A tryptophan near the end of the chain marks this site on L-rhamnose mutarotase from Bacillales, where it lies among methionines and other greasy side chains. A 66-residue minibinder is modelled against it.

The target sequence: MSTTRTIGFKIAKLYPDQVKHYEQLHNEIPELNKKYMQEAGIISLRIFRDGVGLFMVVEADSMFEAPERFVDPVVEERWQQLTGACFSEMWVDANEIYAFTRRED

The starting binder: MLIFELKYIYKDKDGYYDWIFYNKRNGTVFIRSGDYYEIYKYKDDKLTLKKRIPVSNRLAYMLLFI

Predicted starting complex, target first:
Amino acid sequence: MSTTRTIGFKIAKLYPDQVKHYEQLHNEIPELNKKYMQEAGIISLRIFRDGVGLFMVVEADSMFEAPERFVDPVVEERWQQLTGACFSEMWVDANEIYAFTRRED
Amino acid sequence: MLIFELKYIYKDKDGYYDWIFYNKRNGTVFIRSGDYYEIYKYKDDKLTLKKRIPVSNRLAYMLLFI
Repeated sequence: MSTTRTIGFKIAKLYPDQVKHYEQLHNEIPELNKKYMQEAGIISLRIFRDGVGLFMVVEADSMFEAPERFVDPVVEERWQQLTGACFSEMWVDANEIYAFTRRED
Repeated sequence: MLIFELKYIYKDKDGYYDWIFYNKRNGTVFIRSGDYYEIYKYKDDKLTLKKRIPVSNRLAYMLLFI
């Protein structure tokens, strides 16, 4: 198993009036932003919502990080402003209190 | 909901400023300061540092605003 692979669990909250907008932003996430996620080493990222509560599961591995390249600051800033305005509470780590893993033989 | 950009703290070698984002509705202030991105909470006329992320940690930075 790679020692560079991580799995993260994060939680956030949305303003109630921003729930539909937040989901639409992700339905329309630009291809360039997806490219930047892959270049940051993200293998998979999923976001779940219940009411205003958000739950993210992210798997990443530093072996997939691209060498540092230009990131278009206009594209990045625009995404940050659009999504950042939706959060009543920004992403924080969740505490893992239990894990079960099927044993492979 | 009011968001505004404060851009006048510092220009880096490429001419970009070190101040990126202030969300007045939730009090979050996101600042680039040299080799770090810093996140503050502005409340009751006080700024409290909440997180500091090296600019080289692209994963941590990317996840702040997903």

Nothing here is measured in a lab: every structure is predicted, and every outcome is called from a computed score for the interface. Each variant is compared with the template, the best design so far. All replacements are in the binder.

What does N26->F + L59->A + I66->T do? The binder's N26 hydrogen-bonds to target Y15 and F87, and its L59 rests on target I42 and A60. I66, the binder's last residue, nestles among the target's L45, I47, M56 and W91. The variant ranks far worse, and the model cannot place it reliably. Shrinking two hydrophobic anchors is a plausible cause, though the bulky phenylalanine may share the blame.

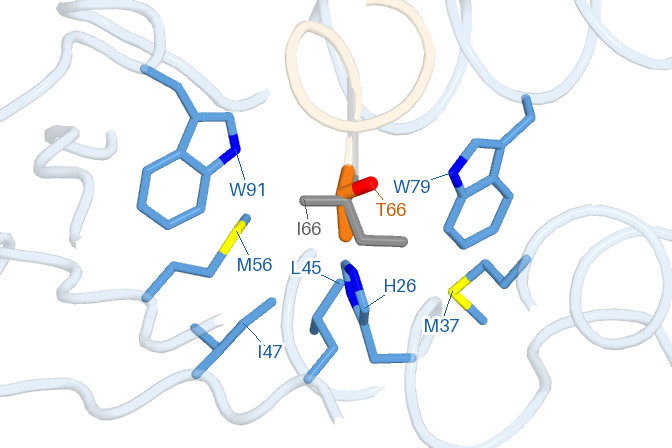
I66->T beside target L45, I47, M56 and W91, with the old side chain gray, the new one orange and target residues blue. In every panel, a dashed line is a polar contact in that particular model; the description keeps to bonds found in a majority of the models.

How does M62->I + L64->K + F65->Y fare? In the binder's second helix, M62 meets target Y36 and M37, L64 grazes the area around target M90, and F65 lies against target Q80 and M90. The rank is about the same, so the template stays. Isoleucine keeps methionine's partners, lysine bonds to the backbone of target W91, and tyrosine adds a hydrogen bond to target Q80. These extra bonds bring no net gain.

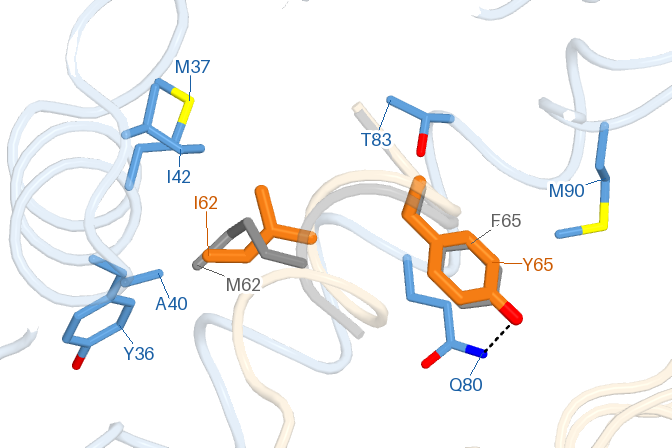
F65->Y and M62->I with target Y36, M37, Q80 and M90.

What about E5->D + R25->M + R58->Q? The binder's E5 sits near another acid, target E77. Its R25 holds target Y15 and forms a salt bridge with target D17, while its R58 pairs with target E39. This variant is less likely to bind, by the model, and its pose is uncertain. Losing both salt bridges could account for that.

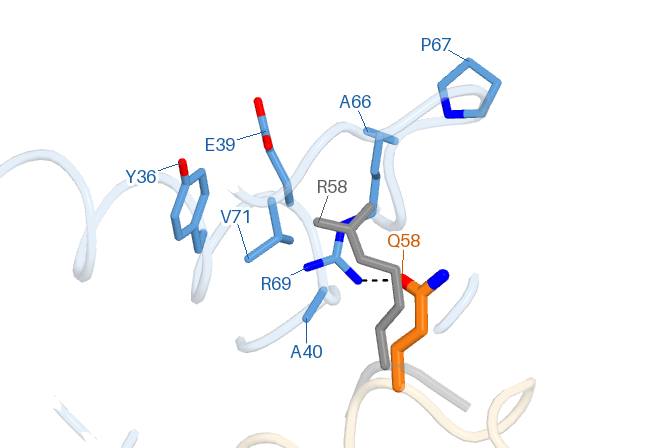
R58->Q near target Y36, E39 and R69.

Where does R25->N + L59->N + L63->F lead? R25 and L59 serve the target's Y15/D17 and I42/A60 patches, and binder L63 fits against target K10, M56 and V58. The result is far inferior by the score, with no dependable structure. A polar asparagine may be a poor match for the greasy surface leucine covered, and phenylalanine may crowd its neighbors.

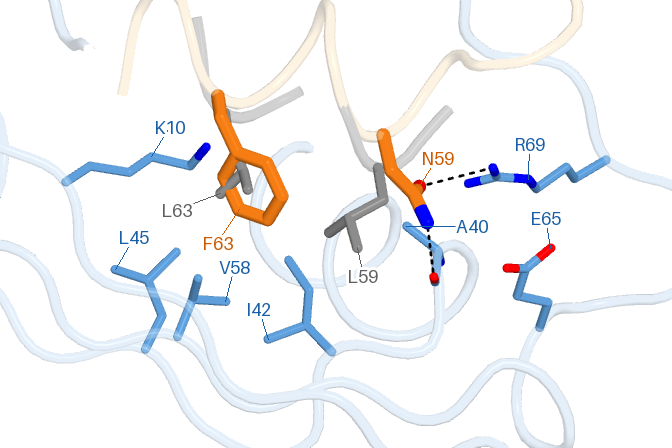
L63->F and L59->N among target K10, I42 and V58.

What happens with R25->M + M62->E + F65->Y? These positions face target D17, M37 and Q80, respectively. The variant underperforms in silico and finds no settled pose. Since the tyrosine was tolerated earlier, suspicion falls on the lost arginine or on placing a charge against target Y36 and M37.

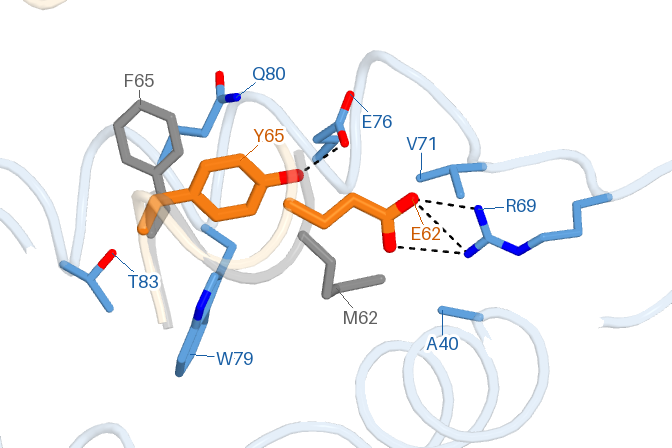
F65->Y and M62->E near target A40, W79 and Q80.

And R25->Y + M62->S + L63->I? R25 supplies the charge opposite target D17, while binder M62 and L63 cover target Y36, M37, M56 and V58. Binding is predicted to be weaker, and the placement is too doubtful to read contacts from. Serine probably covers too little of that surface, but any of the three could matter.

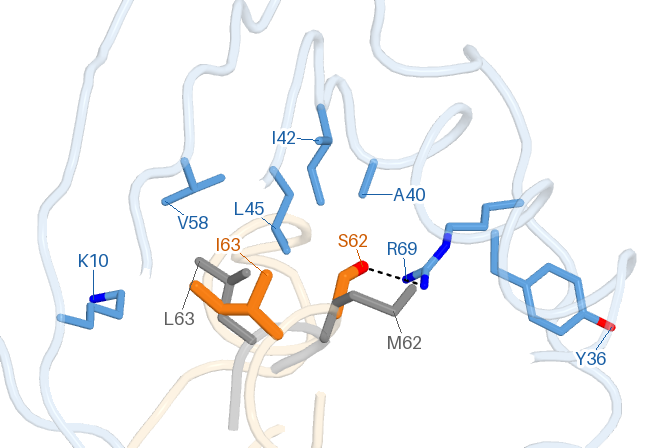
L63->I and M62->S by target Y36, I42 and V58.

What comes of I3->H + R58->L + F65->L? Binder I3 touches target A85, R58 has its salt bridge to target E39, and F65 lies over target Q80 and M90. The model sees little difference, and the template is kept. Histidine makes no lasting contact, leucine 58 settles against target E39, A40, R69 and V71, and leucine 65 retains the backbone bonds to target W79 and T83. Apparently neither a charge at 58 nor a ring at 65 is essential.

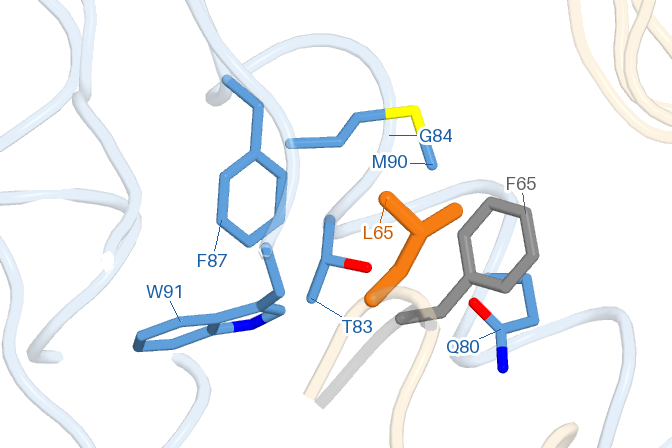
F65->L with target Q80, T83, F87 and M90.

Does I3->V + Y17->H + F65->Y change anything? I3 leans on target A85, binder Y17 has no regular partner, and F65 sits by target Q80 and M90. The variant scores about level with the template, which stays. Valine lets go of target A85, suggesting that contact is dispensable. Tyrosine again preserves the backbone bonds, this time without bonding to target Q80.

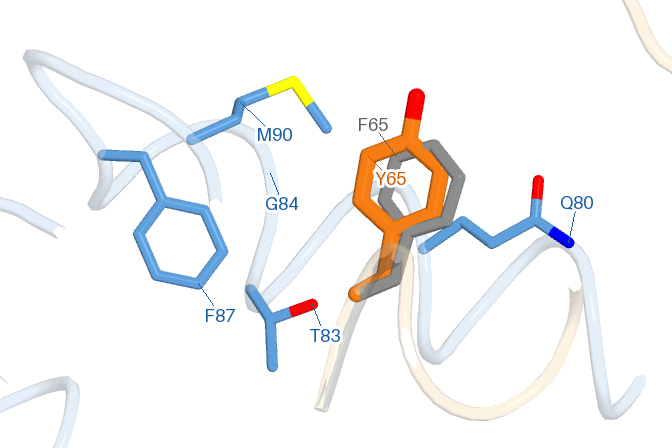
F65->Y against target Q80, G84 and M90.

What is the effect of R58->Y + A60->E + I66->M? R58 pairs with target E39, and the binder's A60 has no consistent contact. I66 fills the hydrophobic pocket, its backbone bonded to target Y22 and W91. This variant is predicted to bind much more tightly and becomes the template.

Tyrosine 58 lies against target V71 and hydrogen-bonds to target E76. Glutamate 60 forms a salt bridge with target K10, despite the nearby acid of target D93. Methionine 66 reaches target M37, L45 and M56, with backbone bonds to target Y22 and H26. A flexible chain may suit that pocket, and the new polar pairs may help, but the three contributions cannot be separated.

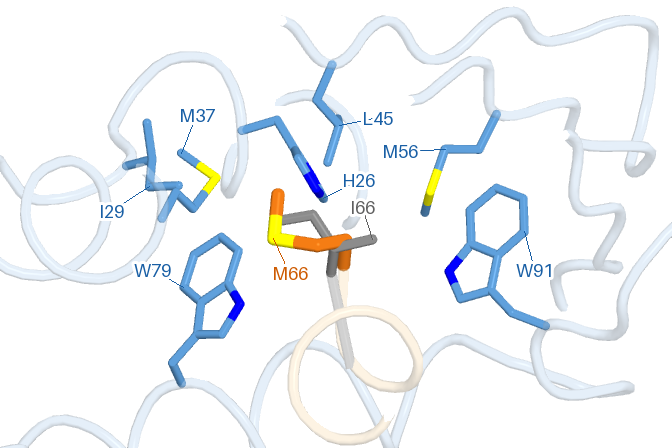
I66->M amid target H26, M37, L45 and M56.

How does R25->M + F30->M + Y61->R compare? R25 still grips target Y15 and D17, binder F30 rests on target M90, and binder Y61 only brushes target Q80. The variant ranks much worse. Methionine 25 stays against target Y15 but loses the salt bridge and backbone bond, and methionine 30 leaves target M90. A new salt bridge from arginine 61 to target E76 evidently does not compensate.

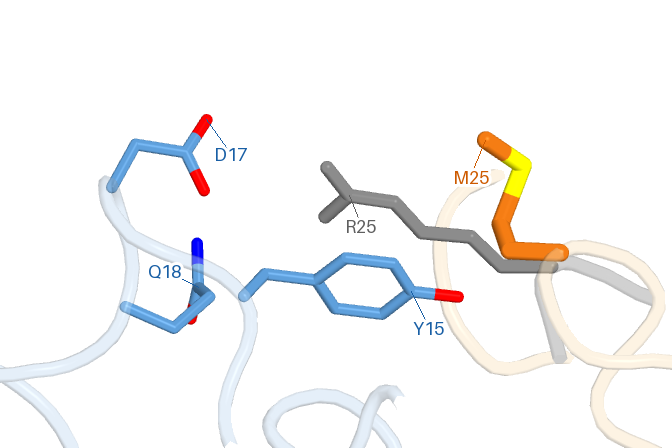
R25->M next to target Y15, D17 and Q18.

What follows from N26->S + T28->N + F30->V? Binder N26 contacts target Y15, F87 and S88, while T28 and F30, on the adjoining strand, both touch target M90. The variant outperforms the template in silico and takes its place. Serine keeps the backbone bond to target Y15 and nestles against it, and both strand positions still meet target M90. Elsewhere, binder F21 gains target G84, K41 bonds to target S88, and Y61 to target Q80. Smaller side chains at 26 and 30 may let the sheet seat more comfortably.

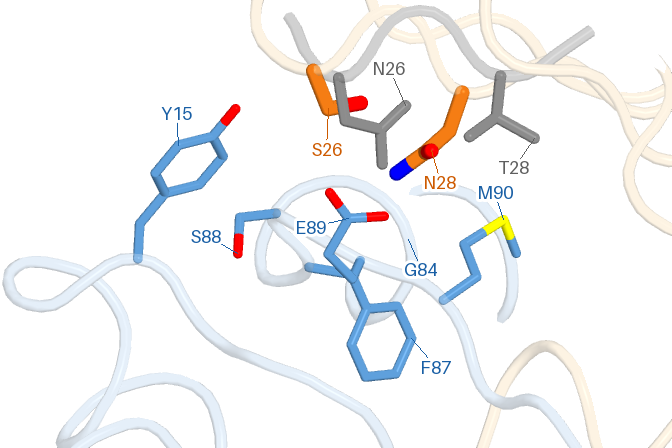
N26->S and T28->N near target Y15, F87, S88 and M90.

What of N23->Y + R25->N + F65->Y? Binder N23 skims target A85, R25 pairs with target D17, and F65 covers target Q80 and M90. By the model, this variant is far less likely to bind. Tyrosine 23 adds contacts with target Q80, G84 and A85, and tyrosine 65 behaves much as before. Asparagine 25 holds target Y15 but has no charge for target D17, making the missing salt bridge a leading suspect.

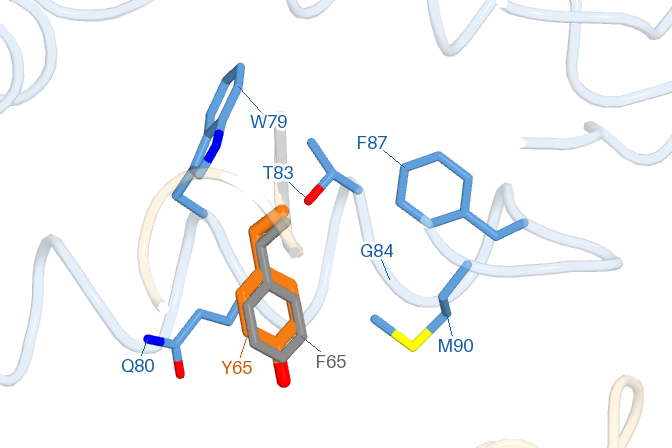
F65->Y alongside target W79, Q80, T83 and M90.

How does I20->E + R25->Q + S26->T turn out? Binder I20 lies at the fringe of target Q80 and Q81, and R25 and S26 both bond to target Y15 through the backbone. It is greatly inferior by the score. Glutamate finds no partner, glutamine hardly reaches target Y15, and threonine touches it without a hydrogen bond. The loop has lost both backbone bonds and its salt bridge, which probably explains much of the drop.

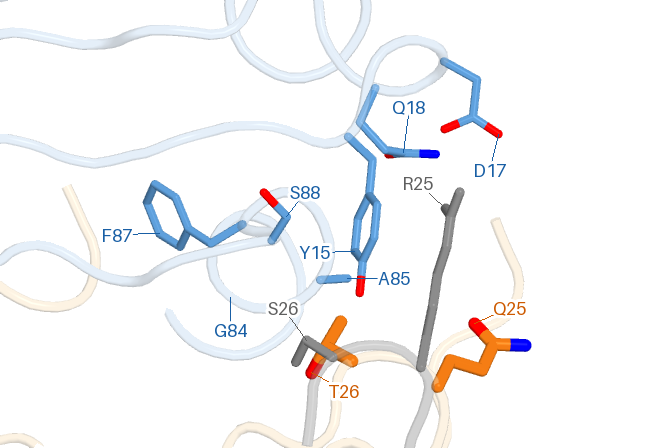
S26->T and R25->Q by target Y15, D17 and F87.

What does N28->T + Y58->R + M66->L bring? Binder N28 touches target M90, Y58 spans target A40, R69 and V71 while bonding to E76, and M66 occupies the pocket. The variant ranks worse. Threonine keeps target M90, but arginine gives up the bond to target E76 and sits beside the equally positive target R69. Leucine meets target M37 and W79 while missing L45 and M56. Charge repulsion and a poorer pocket fit are both plausible reasons.

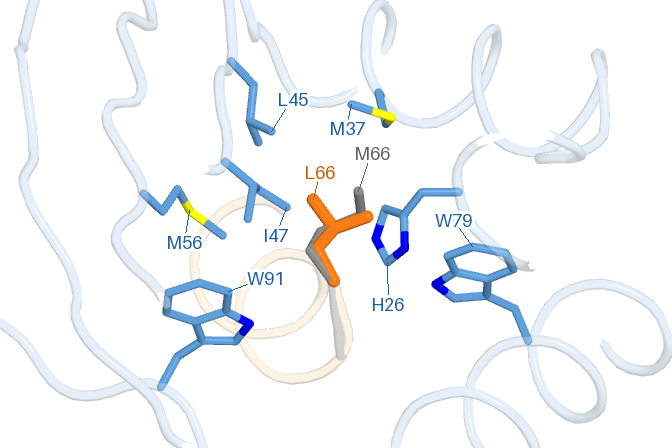
M66->L among target M37, L45, M56 and W79.

What happens on making K51->L + E60->R + L64->F? Binder K51 lies near the positive target K10, E60 forms a salt bridge with that same lysine, and L64 lightly touches target F87, M90 and W91. Predicted binding is much weaker. The binder shifts, arginine finds no partner, and the other two make only glancing contacts. Binder M62 also loses target Y36 and M37. Reversing the charge opposite target K10 may be what unseats the helix.

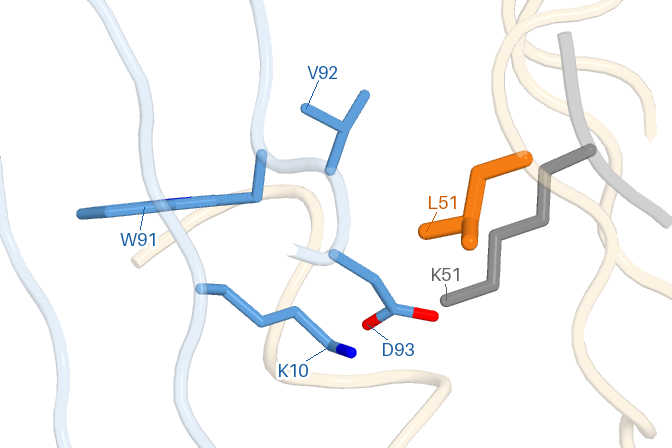
K51->L near target K10, W91, V92 and D93.

Does K7->L + I9->F + K13->D matter? All three are in the binder's first helix, and none has a steady hold on the target. The rank is essentially unchanged, and the template stays. The new side chains make no lasting contact either, which likely explains the indifference.

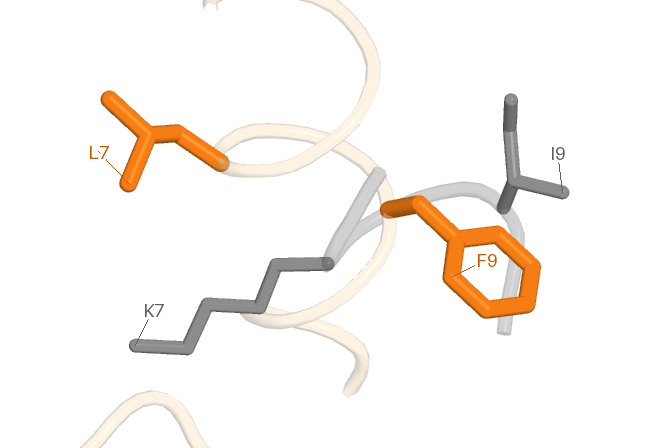
K7->L and I9->F, with the old binder laid onto the new pose and no target residue close enough to draw.

How does F21->E + R25->W + L59->Y do? Binder F21 lies across target Q80, Q81 and G84, R25 engages target Y15 and D17, and L59 touches target I42. The variant underperforms badly in silico and yields no trustworthy pose. It trades a contact ring for a charge, removes a salt bridge and enlarges a helix anchor, any of which might be costly.

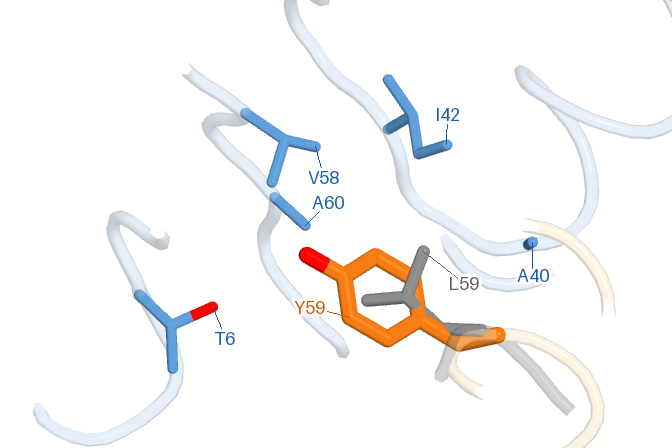
L59->Y beside target A40, I42, V58 and A60.

The best design carries N26->S + T28->N + F30->V + R58->Y + A60->E + I66->M. It ranks far better than the start, and its predicted interface is confident.

Its sequence: MLIFELKYIYKDKDGYYDWIFYNKRSGNVVIRSGDYYEIYKYKDDKLTLKKRIPVSNYLEYMLLFM

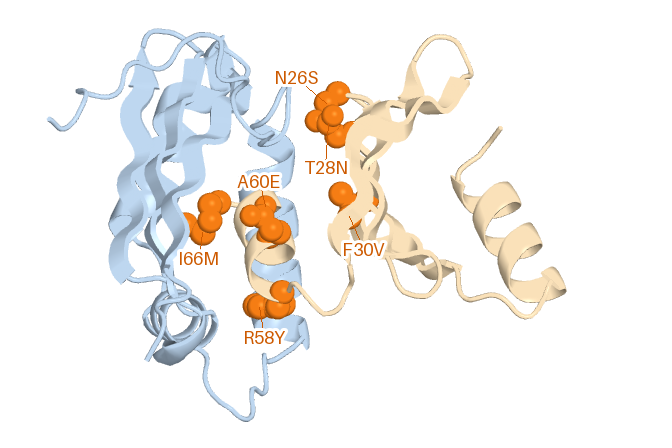
The final complex, with the target pale blue, the binder pale orange and side chains that differ from the start as orange spheres.

The predictions favor a binder whose second helix lays hydrophobic side chains along the target: leucine 59 on target I42, methionine or isoleucine 62 on target Y36 and M37, leucine 63 on target M56 and V58, and a terminal methionine 66 among target M37, L45 and M56. Position 65 accepts phenylalanine, tyrosine or leucine, each keeping its backbone bonds to target W79 and T83. Along the helix, the favored design has tyrosine 58 for target E76 and glutamate 60 for target K10.

A second hold comes from the binder's loop and sheet, with arginine 25 facing target Y15 and D17, a small serine at 26, and modest side chains at 28 and 30 against target M90. Every variant that replaces R25 ranks worse, though none changes it alone. The predictions also argue against small or polar residues at the hydrophobic anchors, and against positive charges facing target K10 or R69. Replacements in the first helix offer little.